Substitutions in a minibinder against a TIGR03792 family protein

The target was a TIGR03792 family protein from Synechococcales, possibly a single domain of it.

Target sequence: MSWLPALLLSLLLWAAPAWAVRPLDPAAGVVEVLQMPVSAGQRQCWRQAEEAHWEPWLEQQDGYRGRELLWDPERQQAVVLVGWQSQQQWDAIPASSIGSTEEAFNAQLRDCLGVNAEAPLPLQRTGALKPLQP

Starting binder sequence: MLEKLKEFLRKHGDLSEAVIEKFIERLAEFPDPDEAIEELSDGLESGFTWEEAHELRKKVRQFVELQQ

This is the structural model for those sequences.
Amino acid sequence: MSWLPALLLSLLLWAAPAWAVRPLDPAAGVVEVLQMPVSAGQRQCWRQAEEAHWEPWLEQQDGYRGRELLWDPERQQAVVLVGWQSQQQWDAIPASSIGSTEEAFNAQLRDCLGVNAEAPLPLQRTGALKPLQP
Amino acid sequence: MLEKLKEFLRKHGDLSEAVIEKFIERLAEFPDPDEAIEELSDGLESGFTWEEAHELRKKVRQFVELQQ
């Protein structure tokens, strides 16, 4: 019996790390913009849920080119900029995959914020922006 | 263009009738709904899940391309 089966099993046991948000690549071909209400007191719950659910999922998507999590204190609103290599790759993502991750994200938000709303921080706006080179 | 878009979403979108009706009603509130449809890439907001917004944006983009 060789050592190779034991080594492969050992590799399967390491836990997935917490994901750091990958910074937005200035070479992204299109930038998705998302806006949702986030009060100052909600920022920690929001950021934690973004890092726990959306970031690992994004890292698995073809064409993901990093993102920025921004908070507008004047409007009490989060702004997320997501880089995509192309509109085609972003469009190719199955909506059901987004839906599954969205539910997990919202479940963590409900727990962290102590609320029952189905979507505690509901989407206010989304768009596709084209980068203007320099 | 609204009625054609509505039928396109029913035929080609993975969307419930309730979501389609809500989206069409929101577009109808714009001063120029045809322009709002063509500029959807800037987004429509509030009242939709991320899943719904993704499918809507994708299908409207496809619809607009077919009109050209």

All structures and binding effects described here were computed rather than measured, and would need confirming by experiment.

Trial 1 made the substitution E51K, which in the model appeared to leave the binder no better or worse at binding the target. In the binder's fourth helix, E51 had rested against target A95 and G99 while its backbone hydrogen-bonded to target E102. Lysine kept these contacts and also reached target I98. Nearby, binder H54 stopped packing against target W90 and moved its hydrogen bond from the backbone of target I93 to that of W90. The sign of the charge at position 51 seemed to matter little, and the starting design remained the current lead.

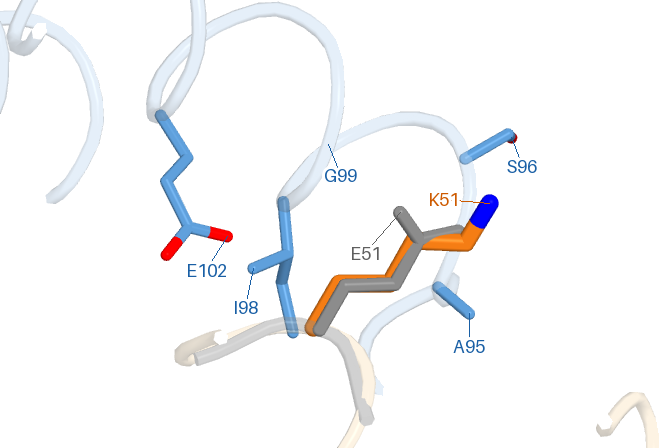
E51K beside target A95, I98, G99 and E102, with the old side chain in gray, the new one in orange and target residues in blue. Dashes in these pictures mark polar contacts in a single prediction; some don't hold up in repeat predictions, and the text doesn't count them.

Trial 2 tested E51K/R57E, and the predicted outcome was a loss of affinity. Binder R57, also in the fourth helix, had lain against target strand residues T126 and G127, bonding to the T126 backbone. Glutamate found hydrogen bonds to this strand too, but brought a negative charge close to target E32, and binder H54 lost its bond to target I93. Since E51K alone had been neutral, R57E was the likely cause, perhaps through charge repulsion and the loss of arginine's reach. New contacts from binder L44, W50 and A53 did not compensate.

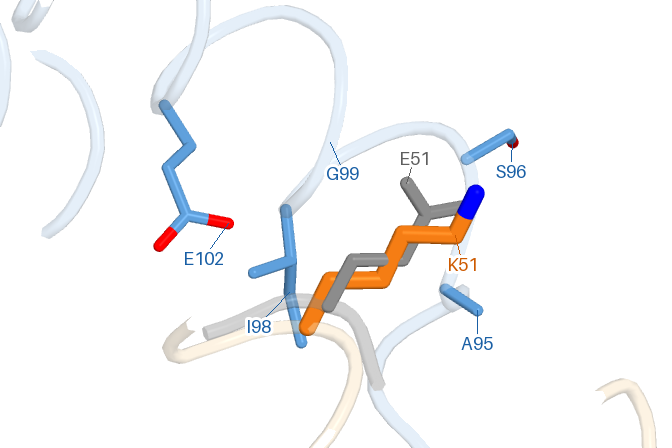
The E51K substitution of trial 2, with target A95, I98, G99 and E102.

Carrying E45H/F48L in trial 3, the binder was predicted to bind worse than the current lead. Both loop positions only grazed the target, around L123 and Q124, before and after. The clearer change was at binder W50, which lost its packing against target L34 and W54 and its backbone hydrogen bond to target E102, although binder L44 and R57 gained contacts. The altered loop may have shifted the neighbouring helix, but neither substitution could be singled out.

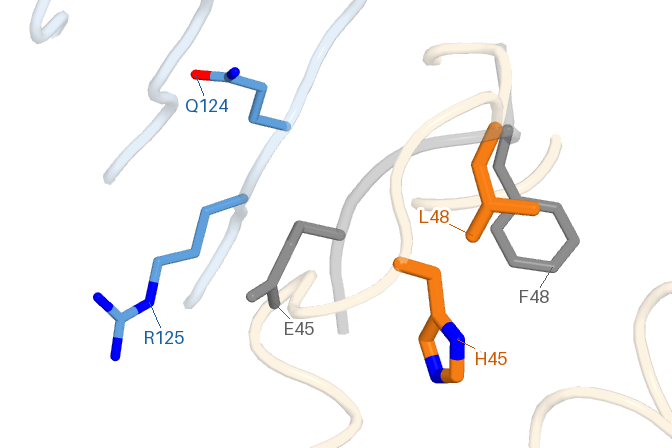
E45H/F48L, with target Q124 and R125.

With K58D in trial 4, the modelled complex seemed far more loosely bound. In the fourth helix, binder K58 had leaned on target D91 and donated a hydrogen bond to its backbone. The variant could not be placed reliably on the target, so its contacts were unknown. Aspartate cannot donate that bond, however, and would plausibly have been repelled by target D91.

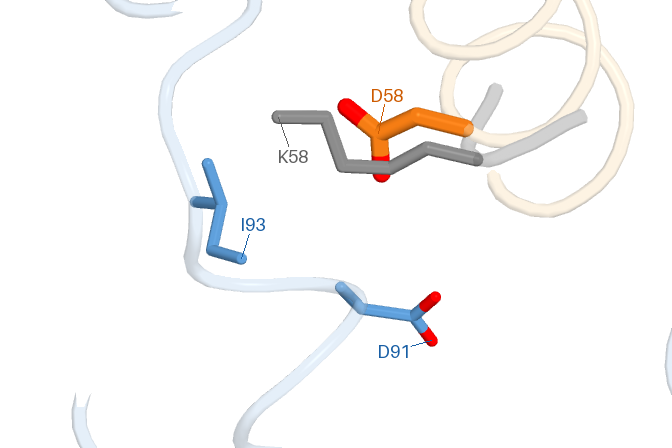
K58D, with target D91 and I93.

In trial 5, E51W decreased the binder's computed affinity for the target. No dependable binding arrangement emerged to compare with the glutamate's contacts at target A95, G99 and E102. Given that lysine had been tolerated, a broad, rigid ring may have fitted this stretch of target helix less well than a flexible, polar chain.

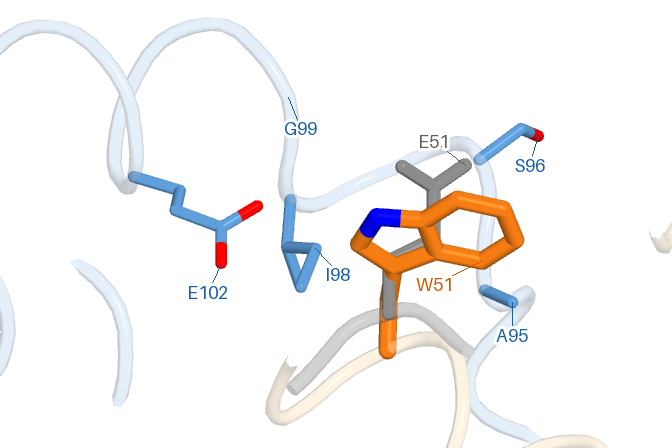
E51W, with target A95, S96, I98, G99 and E102.

Predicted binding worsened with A53I/R61G in trial 6. Both positions lay in the fourth helix, where binder A53 had only brushed target L123 and T126, while binder R61 had touched target Q87 and formed a salt bridge with target D91. The variant's placement was uncertain. Glycine necessarily gave up the salt bridge and tends to loosen helices, while isoleucine added bulk, so either could have contributed.

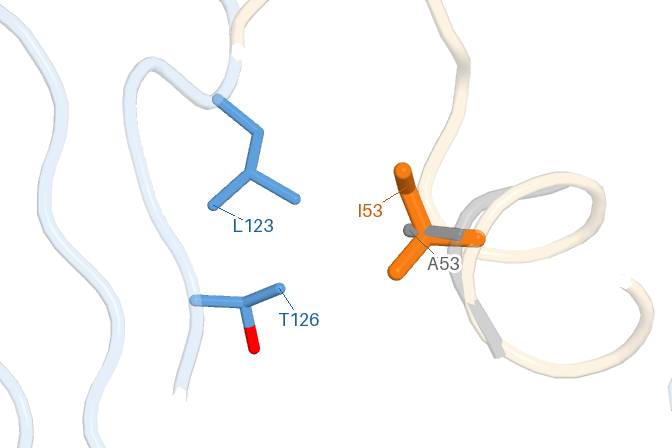
A53I, with target L123 and T126.

In trial 7, E51G appeared to leave the modelled binder worse at binding the target. Again there was no trustworthy structure of the complex. Glycine removed the side chain that had met target A95 and G99, and may also have destabilized the start of the helix, where the binder's backbone bonded to target E102. The starting design was still the current lead.

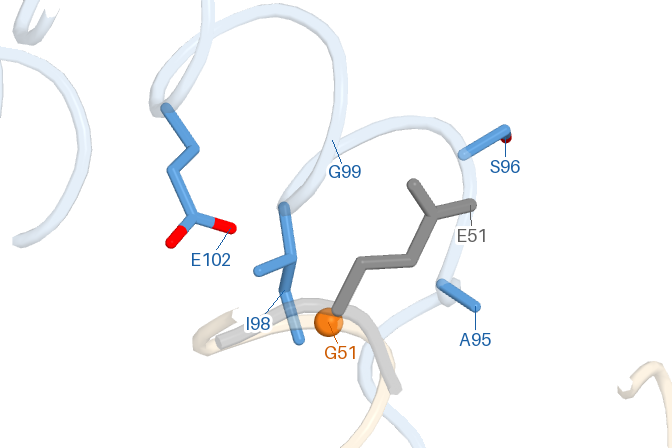
E51G, with target A95, I98, G99 and E102.

Trial 8 tested G43Q/W50Q, and the predicted outcome was a large gain of affinity. In the binder's loop, G43 had hardly reached target T126, whereas glutamine hydrogen-bonded to target R125 and the backbone of target A128. Backbone-to-backbone bonds also appeared from binder D42 to target A128 and from binder L44 to target T126, and D42 packed against A128. At binder position 50, glutamine kept tryptophan's contacts with target L34, W54 and E102, but not, in this structure, those with M36 and L123. Binder R57 let go of the target T126 backbone and G127.

Pairing the loop with the target strand offered a plausible explanation, since it satisfied polar backbone groups on both sides. Neither substitution was tried alone, so the credit belonged to the pair. Both were carried forward in the current lead.

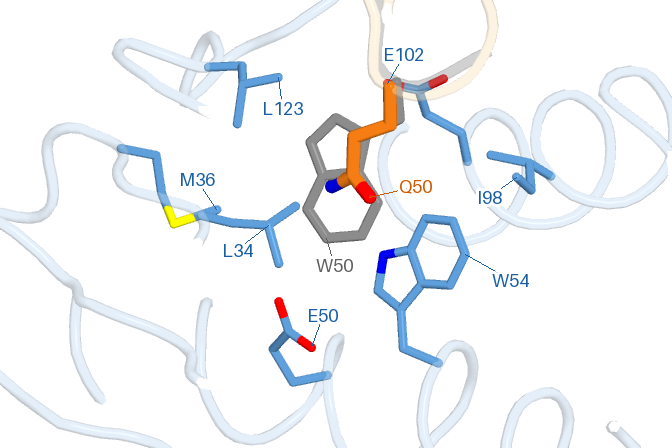
W50Q, with target L34, M36, W54, E102 and L123.

Carrying L44Q/T49N in trial 9, the binder was expected to bind worse than the current lead. Binder Q44 kept leucine's backbone bond to target T126 and added packing there, while binder N49 sat more closely against target E102 than threonine had. Binder E51 also no longer lay near the like charge of target E102. These contacts did not explain the loss, and neither loop substitution was kept.

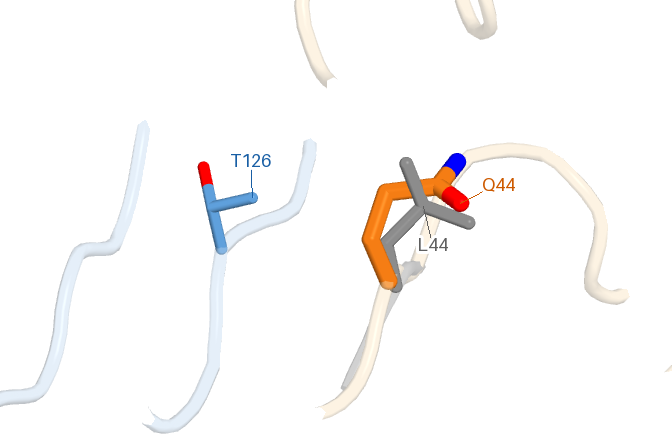
L44Q, with target T126.

With H54F in trial 10, the predicted complex seemed more loosely bound. From the fourth helix, binder H54 had nestled among target W90, D91, A95 and I98 and hydrogen-bonded to the backbone of target I93. Phenylalanine occupied the same site and touched I93, but its ring could not form that bond. Although a few contacts shifted elsewhere, the simplest inference was that this site favored a ring with a polar group.

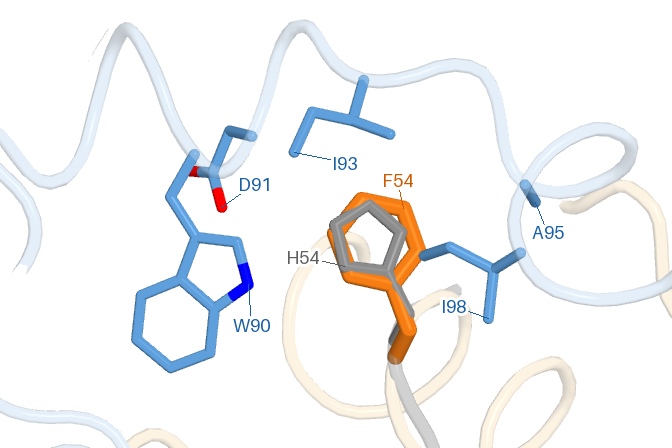
H54F, with target W90, D91, I93, A95 and I98.

In trial 11, F48Y increased the binder's predicted affinity for the target. The substitution added a hydroxyl to a loop residue that only skimmed target L123 in either form. The sole contact change was that binder D42 stopped packing against target A128, so the contacts did not account for the gain. Tyrosine may have suited the loop's shape or its exposure to water. F48Y joined G43Q/W50Q in the current lead.

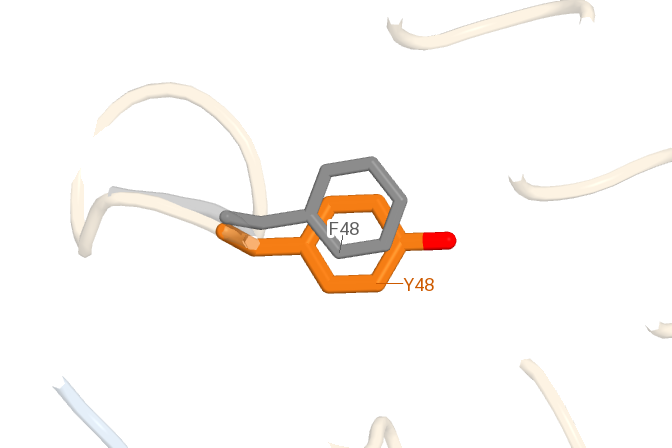
F48Y, with no target residue near enough to be drawn.

Computed binding worsened greatly with S46D/R57A in trial 12. Binder S46, in the loop, had lain against target Q124 and paired with its backbone, while binder R57 had rested on target W90 and hydrogen-bonded to target T126. The variant had no reliably defined position on the target. Alanine was presumably too short to replace arginine, and aspartate may have disturbed the loop's pairing, but their effects could not be separated.

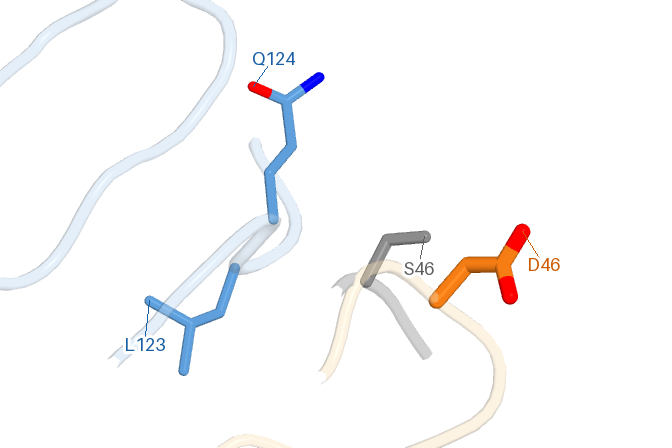
S46D, with target L123 and Q124.

In trial 13, R61N appeared to leave the binder worse at binding in the model. Asparagine made a hydrogen bond to target D91 in place of arginine's salt bridge and no longer reached target Q87. Binder R57 formed its own salt bridge with D91 but gave up its bond to target T126. This suggested that a long, positive side chain at position 61 both satisfied the target's aspartate and left R57 free to engage the strand.

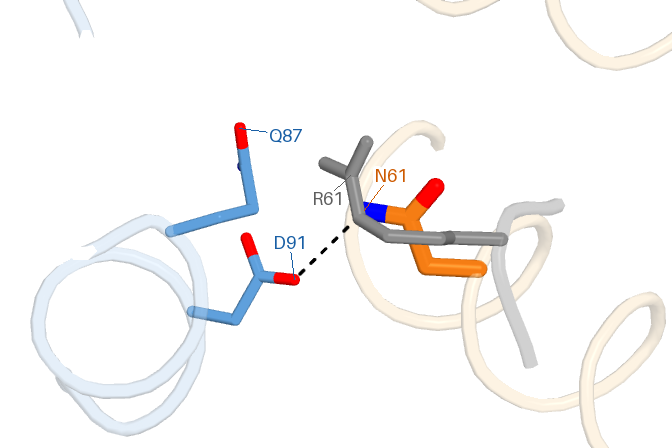
R61N, with target Q87 and D91.

Trial 14 tested Q50R/E55M, and the predicted outcome was a large loss of affinity. Binder R50 retained glutamine's contacts with target L34, W54 and E102 and gained a salt bridge to target E50, but lacked the contact with target L123 that Q50 made in the current lead. Further along the helix, binder position 55 scarcely met target A95 with either side chain. Placing a charge against the target's hydrophobic L34 and W54 may have cost more than the salt bridge returned, though E55M could also have contributed.

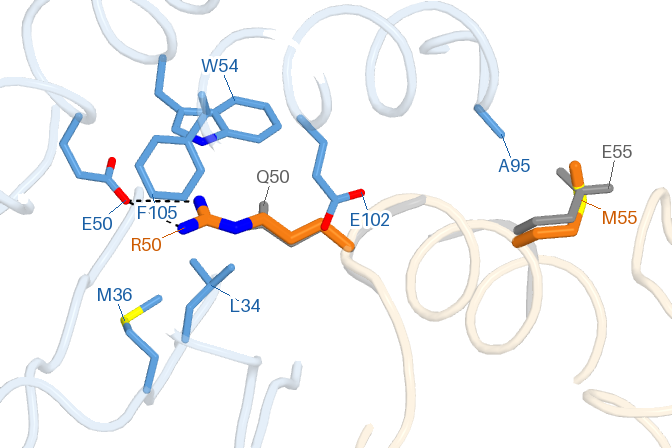
Q50R/E55M, with target L34, E50, W54, A95 and E102.

Carrying E51F in trial 15, the binder was predicted to bind worse than the current lead. Phenylalanine preserved the contacts with target A95, G99 and E102 and removed a negative charge from beside E102. However, binder R57 lost its hydrogen bond to target T126, and binder K58 its packing against target D91. As suspected for tryptophan, an aromatic ring here may have changed how the helix sat, outweighing any relief of repulsion.

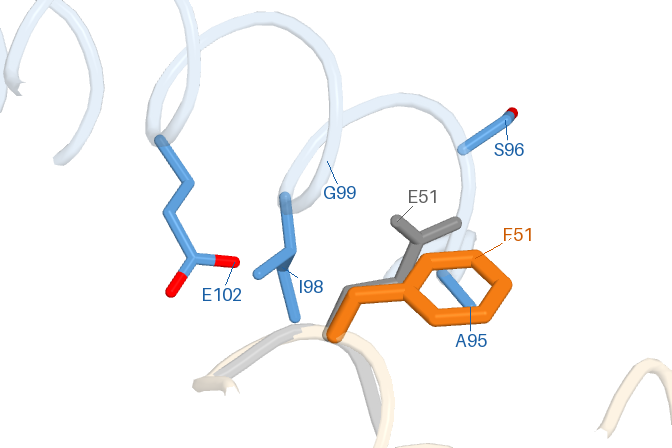
E51F, with target A95, I98, G99 and E102.

With R57L in trial 16, the computed complex seemed much more loosely bound. Arginine had spanned target W90 and T126, whereas leucine made only glancing contact with T126, and binder Q50 also came away from target L123. This substitution isolated position 57 and agreed with the trials containing R57E and R57A. The site apparently called for arginine's length together with its hydrogen-bonding tip.

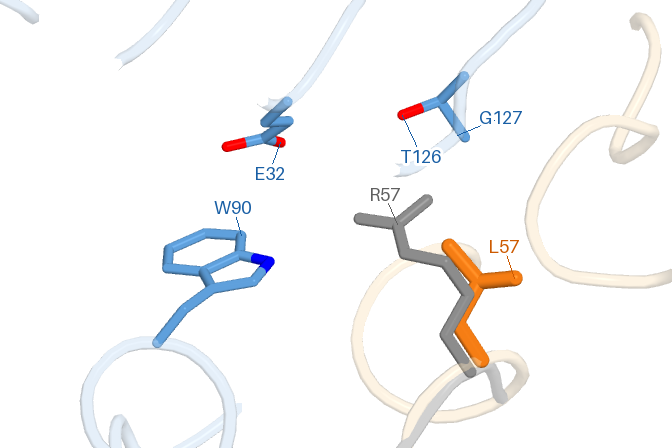
R57L, with target E32, W90, T126 and G127.

In trial 17, Y48M sharply decreased the binder's predicted affinity. Methionine, like tyrosine, lay at the very edge of contact with target L123, and the only interaction lost was between binder Q50 and that same leucine. This hardly explained so large an effect. Together with F48Y and the trial containing F48L, it suggested that an aromatic ring here helped to organize the binder's own loop.

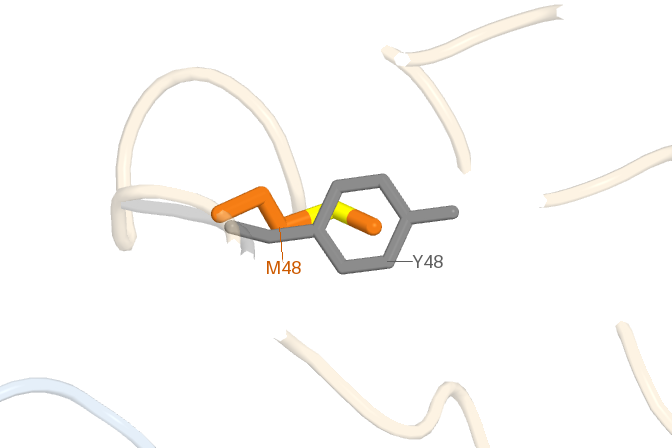
Y48M, with no target residue close enough to appear.

The best design overall carried G43Q/F48Y/W50Q. It was predicted to bind far better than the starting design, and its interface was modelled with confidence.

Final binder sequence: MLEKLKEFLRKHGDLSEAVIEKFIERLAEFPDPDEAIEELSDQLESGYTQEEAHELRKKVRQFVELQQ

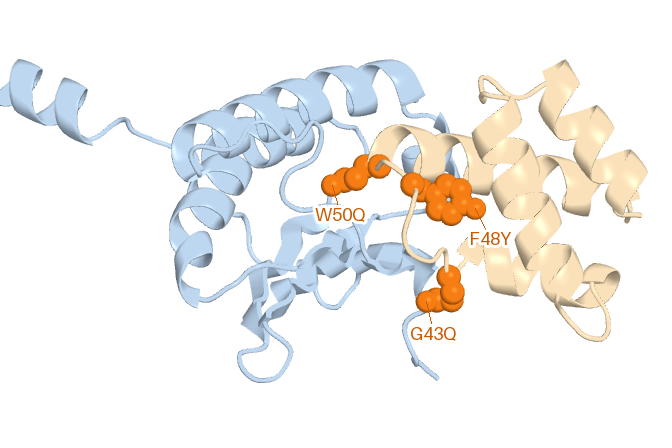
The whole final complex, with the target in pale blue, the binder in pale orange and the side chains changed by G43Q/F48Y/W50Q as orange spheres.

The predictions favored a binder that engaged this target with both a loop and a helix. Binder D42, L44 and S46 paired backbone to backbone with target A128, T126 and Q124. Glutamines at binder positions 43 and 50 were favored as a pair, the first bonding to target R125 and A128 and the second lying against target L34, W54, E102 and L123. Binder position 48 did best with an aromatic ring, particularly tyrosine, despite having little contact with the target.

Along the binder's fourth helix, the predictions favored a flexible, polar side chain of either charge at 51, and a histidine at 54 that could both pack and bond to the backbone of target I93. They also favored long, positive side chains further on, with R57 spanning target W90 and T126, and K58 and R61 meeting target D91. They argued against glycine or large aromatic rings at 51, phenylalanine at 54, methionine at 48, and shorter or acidic replacements for the positive residues at 57, 58 and 61.